Client: My target is ribosome hibernation promoting factor, a protein that helps keep bacterial ribosomes dormant.

Target sequence: MNIIVSGRHLDITPALRDYAESKVKKFEKYLSSISEALVTLSVEKYRHKAEVLLKANGVTIQAESVTGEIYASIDEVIEKLERQVKKHKEKLTSRRKENRPASLPSSSLSSEEETTPDIKIIKRNRFAMKPMTPEEAAMQMELLDKDFFVFRNAENGSINVIYKGGNGDFELIEPV

Starting minibinder: NNSRRMRRELLRERRRLRRRYVRIMRSFADRLNEAAEEGDEEEMENILRLMAARFERHREEMREIERLLRQQ

Folding the sequences together gives this model.
């Protein structure tokens, strides 16, 4: 597993780096193959933010936490990730070809120009969203720790928005 | 009782803000689909940026309402 710890407006001491790395390494017990982990630590005044992004088997999992102290923020974000993984464990342990979040930037470059005149909208490929169901979008939203998510709905072919309401319910916004 | 009245008014405001947010986000979704049909990637990115900004405003409004509700 490749772990990258970076700071914004915060010096990453060896002790802080070791703490963050050690917490993230424990996730290998929950996910069979984590390839990359990006930890971003930042401070703005009294807000200490910890953000963690994990990549495993083509799935991206993300969480963030803000507290008054950076070590506490790391602890909280790890607890959030644990809950996300446990809640969605079945989906995370099975490999799915279309289980890529729309926000992933990887590998979109090589085929973006090719090709033939009958290429569908996919000829522009760089920003093509793979369709997913509202249920898959809700899972992606939780795995990425997002409060709203824009996706192409496989059930109607349109761009929809899903978000988590104040009561914890997921709400789907369809275009008219 | 003033506490009960304030709580009811806060709950009403919460519902109003949520309905406004849904209406605005539906309008953005319509504009995204129109931009996608036209292949206007620059407009799509602009709309997504505006949606993110509107969502952050909504979060701030809801946080304030929830804070006040906890005081009641």
């Amino acid at each position: 597993m490749n772990i990258i710890v970076s700071g914004r407006h915060l010096d990453i001491t060896p002790a802080l780096r070791d703490y963050a790395e050690s917490k993230v390494k424990k996730f290998e017990k929950y996910l069979s193959s984590i390839s990359e982990a990006l930890v971003t630590l930042s401070v703005e005044k009294y807000r200490h933010k910890a953000e963690v992004l994990l990549k495993a088997n083509g799935v991206t999992i993300q969480a963030e936490s803000v507290t008054g102290e950076i070590y506490a923020s790391i602890d909280e974000v790890i607890e959030k990730l644990e809950r996300q993984v446990k809640k969605h464990k079945e989906k995370l342990t099975s490999r799915r070809k279309e289980n890529r979040p729309a926000s992933l930037p990887s590998s979109s470059l090589s085929s973006e120009e090719e090709t033939t005149p009958d290429i569908k909208i996919i000829k522009r490929n760089r920003f093509a969203m793979k369709p997913m169901t509202p249920e898959e979008a809700a899972m992606q939203m939780e795995l990425l720790d997002k409060d709203f998510f824009v996706f192409r709905n496989a059930e109607n072919g349109s761009i929809n928005v899903i978000y988590k309401g104040g009561n914890g319910d997921f709400e789907l916004i369809e275009p008219v | 009782n003033n506490s009960r009245r304030m709580r009811r008014e806060l709950l009403r405001e919460r519902r109003r803000l949520r309905r406004r947010y849904v209406r605005i986000m539906r309008s953005f979704a319509d504009r995204l689909n129109e931009a996608a049909e036209e292949g206007d990637e620059e407009e799509m990115e602009n709309i997504l940026r505006l949606m993110a900004a509107r969502f952050e405003r909504h979060r701030e409004e809801m946080r304030e309402i929830e804070r006040l509700l906890r005081q009641q």

What is the site like?

Consultant: The binder's two helices lie against strands and loops bearing the target's hydrophobic Phe148, Val150, Ile159, Val161, Tyr163 and Ile173, plus acidic Asp147 and Glu171. Residues numbered up to 72 here are the binder's; higher ones are the target's. All structures and binding effects are computed, not measured.

Client: What does the first round, p.Leu32Phe/p.Gly39Ala/p.Glu45Lys, do?

Consultant: Predicted affinity falls, so the start remains the reference, our best design so far. Leu32 originally rests against Ile159, while Gly39 and Glu45 only graze the target. The variant cannot be placed reliably, leaving the cause open.

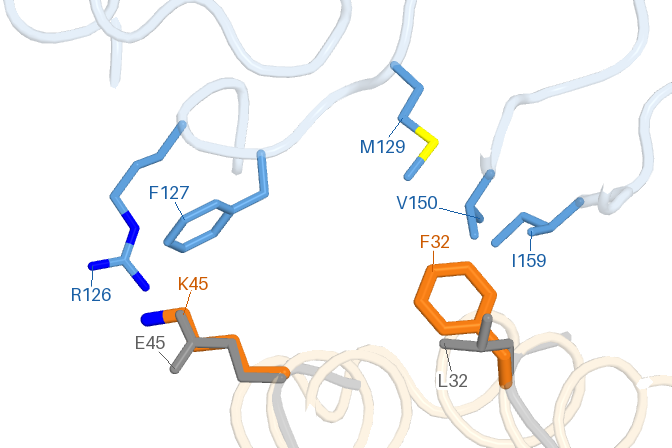
Mutations p.Leu32Phe/p.Glu45Lys overlaid on the reference pose near target Phe127 and Ile159, with old side chains gray, new ones orange and target residues blue. Only one of the repeated predictions is pictured each time, with dashes for its possible hydrogen bonds; the discussion ignores those that don't recur across predictions.

Client: And p.Arg26Lys/p.Ala36Trp/p.Met51Trp?

Consultant: Predicted affinity drops, with no dependable pose. In the reference, Arg26 meets Ile173, Ala36 brushes Ile159, and Met51 covers Val150 and Val161. The bulky tryptophans may crowd the interface.

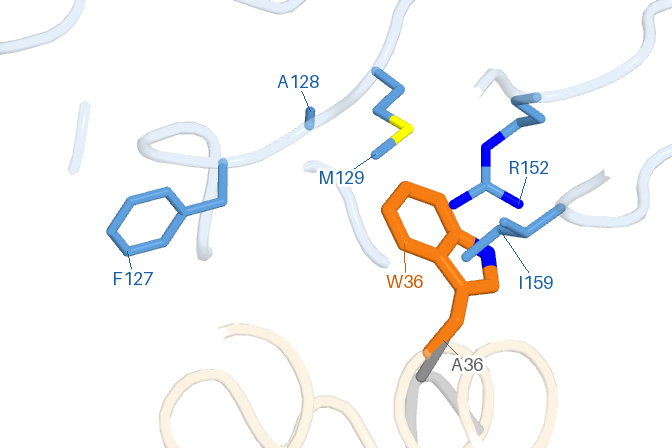
Mutation p.Ala36Trp overlaid on the reference pose near target Phe127, Arg152 and Ile159.

Client: What about p.Arg26Gln alone?

Consultant: Predicted affinity is about the same. The pose is uncertain, so I cannot say what replaces arginine's contact with Ile173.

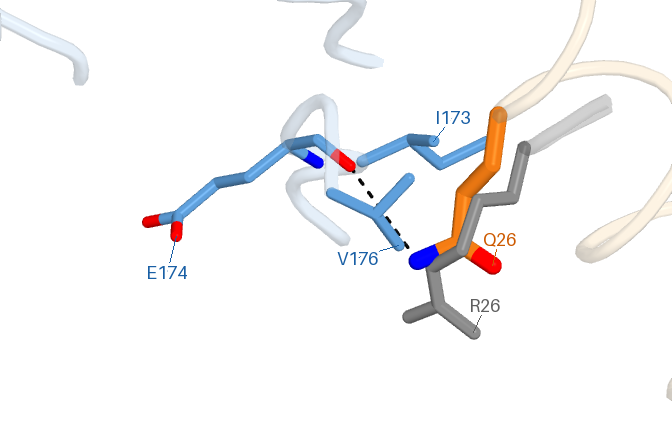
Mutation p.Arg26Gln beside target Ile173, Glu174 and Val176.

Client: How does p.Gly39Asp fare?

Consultant: It leaves predicted affinity essentially unchanged. This loop glycine skims Arg124, and aspartate finds no lasting partner, despite the positive charge nearby.

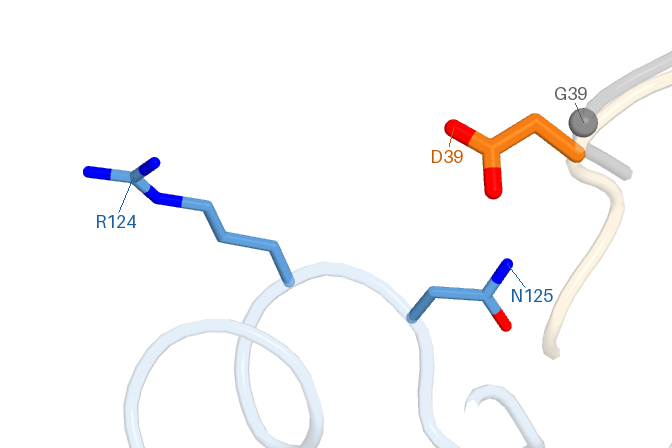
Mutation p.Gly39Asp near target Arg124 and Asn125.

Client: And p.Arg26Tyr?

Consultant: Predicted affinity holds level. Tyrosine leans on Ile173 as arginine does, while Asp30 loses its contact with Pro175 and its hydrogen bond to the Val176 backbone. The start remains the reference.

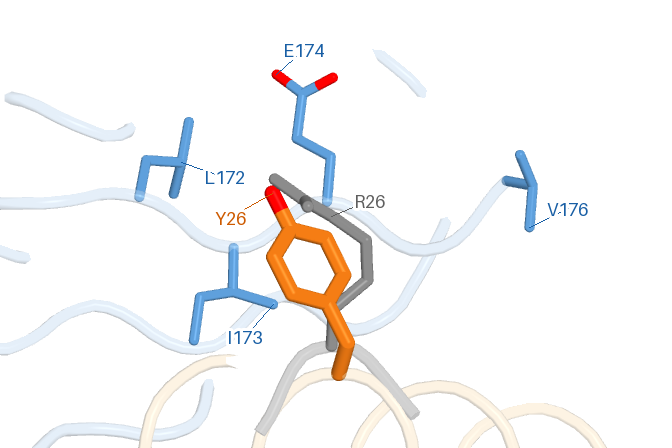
Mutation p.Arg26Tyr beside target Ile173, Glu174 and Val176.

Client: What happens with p.Met25Gln/p.Asp30Ser/p.Asn33Leu?

Consultant: Predicted affinity falls, and the pose is unreliable. In the reference, Met25 covers Phe148 and Ile173, while Asp30 and Asn33 hydrogen-bond to the backbones of Val176 and Ile159. Glutamine may be too polar for its patch, and leucine's side chain cannot hydrogen-bond, but neither effect is isolated.

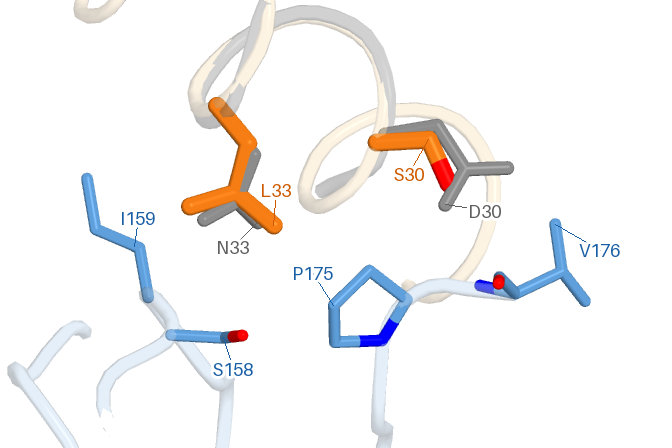
Mutations p.Asp30Ser/p.Asn33Leu overlaid on the reference pose near target Ser158, Ile159, Pro175 and Val176.

Client: Next is p.Arg26Gln/p.Ala29Leu/p.Glu64Arg.

Consultant: Predicted affinity rises sharply, making this the reference. Where Ala29 hardly reaches the target, Leu29 nestles among Ile159, Asn160, Val161, Ile173, Glu174 and Pro175. Gln26 trades Ile173 for Val176 and a hydrogen bond to the Glu174 backbone. Tyr21 and Val22 also gain Ile173. Position 64 has no steady contact either way, and p.Arg26Gln alone is neutral, so leucine filling a hydrophobic hollow is the likeliest explanation, though unproven.

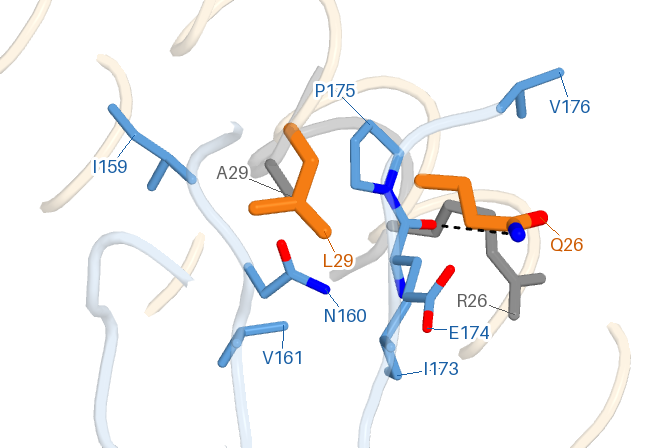
Mutations p.Arg26Gln/p.Ala29Leu among target Ile159, Val161, Ile173, Glu174, Pro175 and Val176.

Client: From there, p.Arg18His/p.Ala52Pro/p.Arg57Gln?

Consultant: Predicted affinity rises again, and all three carry forward. His18 replaces a salt bridge to Glu171 with hydrogen bonds to Glu171 and Tyr163. Pro52 settles against Phe148, which alanine only grazes, while position 57 stays off the interface. Either new fit could help, although proline often strains a helix.

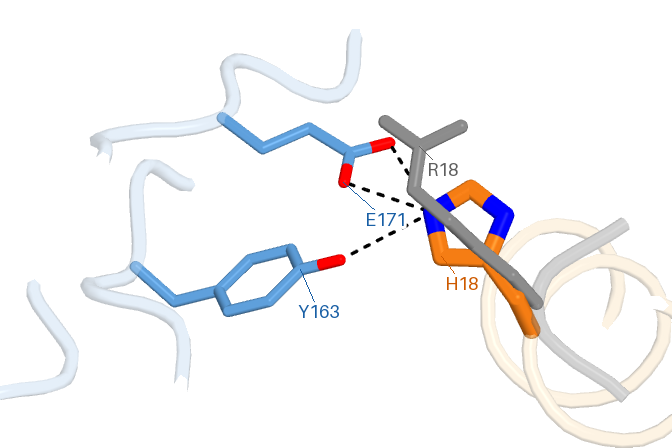
Mutation p.Arg18His beside target Tyr163 and Glu171.

Client: How about p.His18Met/p.Gln26Lys/p.Glu45Tyr?

Consultant: Predicted affinity falls steeply. Met18 touches Tyr163 but lacks histidine's hydrogen bonds. Lys26 keeps the bond to Glu174 while shifting from Val176 to Ile173, and Tyr45 loses glutamate's contact with Phe127. Leaving Glu171 without its polar partner plausibly contributes.

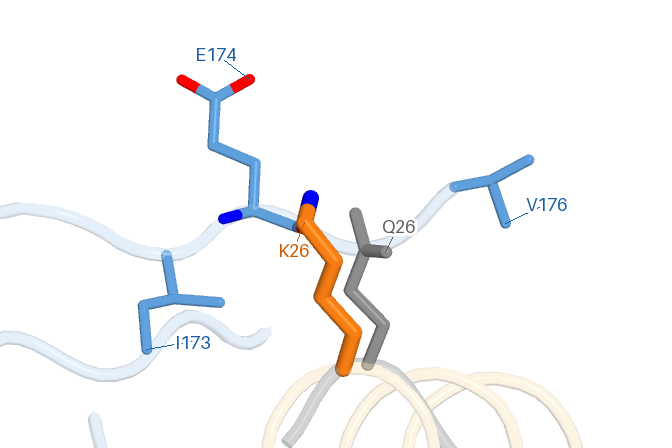
Mutation p.Gln26Lys beside target Ile173, Glu174 and Val176.

Client: What does p.Tyr21Phe do?

Consultant: It raises predicted affinity and becomes the reference. The ring stays on Tyr163 but leaves Ile173. Phe55 gains Val161 and stops packing against Asp147, while Met25 loses Phe148 and Leu48 loses Met129. These contacts do not explain the gain; perhaps the hydroxyl is costly to bury in hydrophobic surroundings.

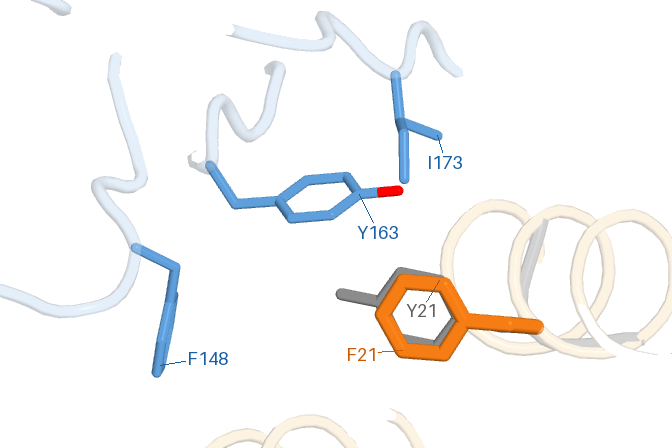
Mutation p.Tyr21Phe near target Phe148, Tyr163 and Ile173.

Client: And p.Met25Leu/p.Leu32Gln/p.Phe55Met?

Consultant: There is a large fall in predicted affinity. Leu25 keeps Ile173 and adds Tyr163. Gln32 still meets Ile159, but sets a polar amide against a hydrocarbon side chain. Met55 keeps Phe148 and Tyr163 but loses Val161. Poorer hydrophobic matching at 32 or 55 may be responsible.

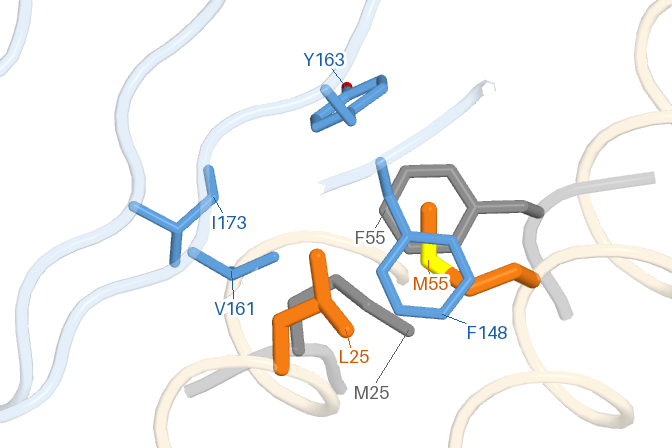
Mutations p.Met25Leu/p.Phe55Met among target Phe148, Val161, Tyr163 and Ile173.

Client: What about p.Phe28Tyr?

Consultant: Predicted affinity hardly moves, and the reference stands. Neither ring makes steady contact with the target, which probably explains why the hydroxyl matters so little.

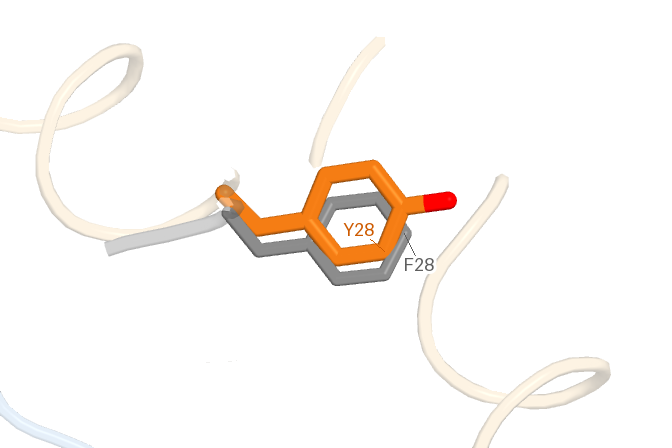
Mutation p.Phe28Tyr, with no target residue close enough to draw.

Client: Then p.His18Tyr/p.Leu29Tyr/p.Glu41Asn?

Consultant: Predicted affinity drops sharply, without a trustworthy pose. Tyrosine may overfill the hollow Leu29 occupies, or disrupt the hydrogen bond His18 makes to Glu171. Glu41 only skims the loop from Lys123 to Phe127.

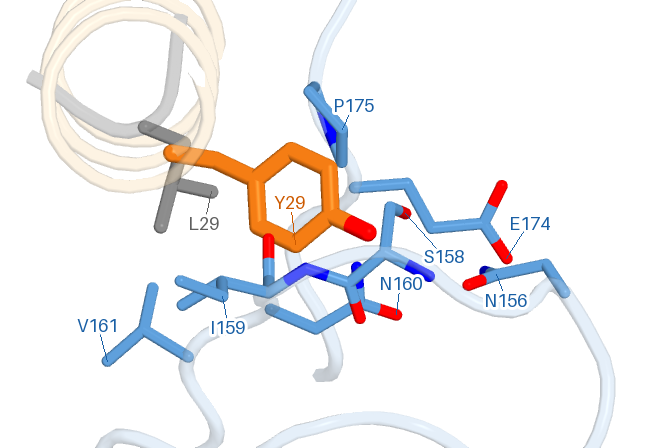
Mutation p.Leu29Tyr overlaid on the reference pose near target Ile159, Val161, Glu174 and Pro175.

Client: How does p.Met51Lys fare?

Consultant: On its own, it lowers predicted affinity greatly. Met51 lies across Phe148, Val150 and Val161, whereas lysine makes no steady contact. Pro52 also loses Phe148, and Phe55 loses Val161. This hydrophobic patch apparently cannot accommodate the charge.

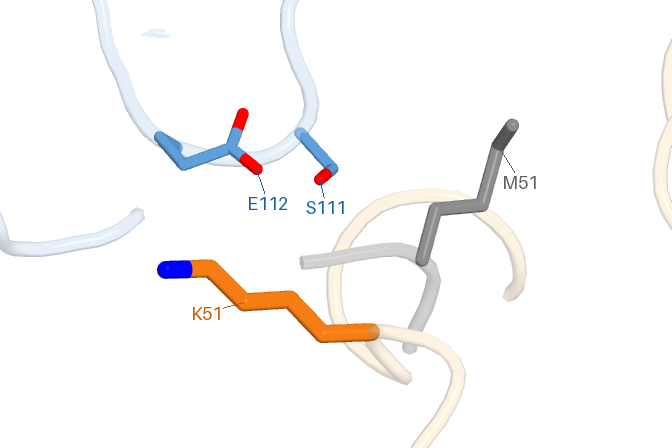
Mutation p.Met51Lys with target Ser111 and Glu112, the earlier binder overlaid on the new pose.

Client: And p.Leu32His/p.Glu41Ile/p.Phe55Leu?

Consultant: Predicted affinity falls a long way, and no reliable pose emerges. Histidine is a more polar neighbor for Ile159, and leucine may cover Phe148, Val161 and Tyr163 less fully than Phe55 does. Position 41 is peripheral in the reference, but its share is unknown.

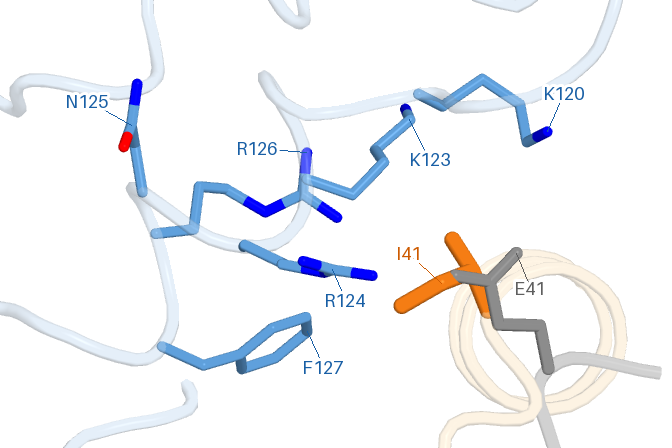
Mutation p.Glu41Ile near target Lys123, Arg124, Arg126 and Phe127.

Client: Which design is best overall?

Consultant: The one carrying p.Arg18His/p.Tyr21Phe/p.Arg26Gln/p.Ala29Leu/p.Ala52Pro/p.Arg57Gln/p.Glu64Arg. Its predicted affinity is far above the start's, and its interface is modelled with confidence.

Final sequence: NNSRRMRRELLRERRRLHRRFVRIMQSFLDRLNEAAEEGDEEEMENILRLMPARFEQHREEMRRIERLLRQQ

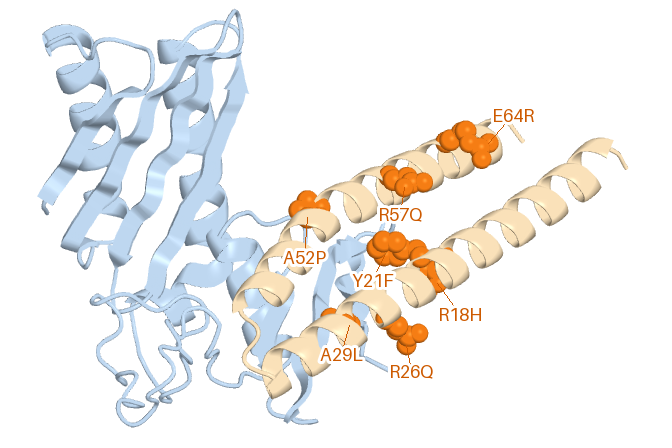
The final complex, with the target pale blue, the binder pale orange and side chains that differ from the start as orange spheres.

Client: So what does this target want?

Consultant: The predictions favor hydrophobic side chains across the target's strands: Leu29 in the hollow by Ile159, Val161 and Ile173, Met25 on Ile173, Leu32 on Ile159, and Phe21 on Tyr163. From the second helix, Leu48, Met51, Pro52 and Phe55 together cover Phe127, Phe148, Val150 and Val161.

Around these, they favor polar partners: His18 for Glu171, Arg59 for Asp147, and Gln26, Asp30 and Asn33 for exposed target backbone. Positions 26, 28 and 39 tolerate the single substitutions tried.

The clearest things to avoid are lysine at 51 and the tyrosine hydroxyl at 21. Bulky rings at 29, 36 or 51, polar residues at 25 or 32, and replacements for Phe55 also look unfavorable, though that evidence comes only from combined mutations.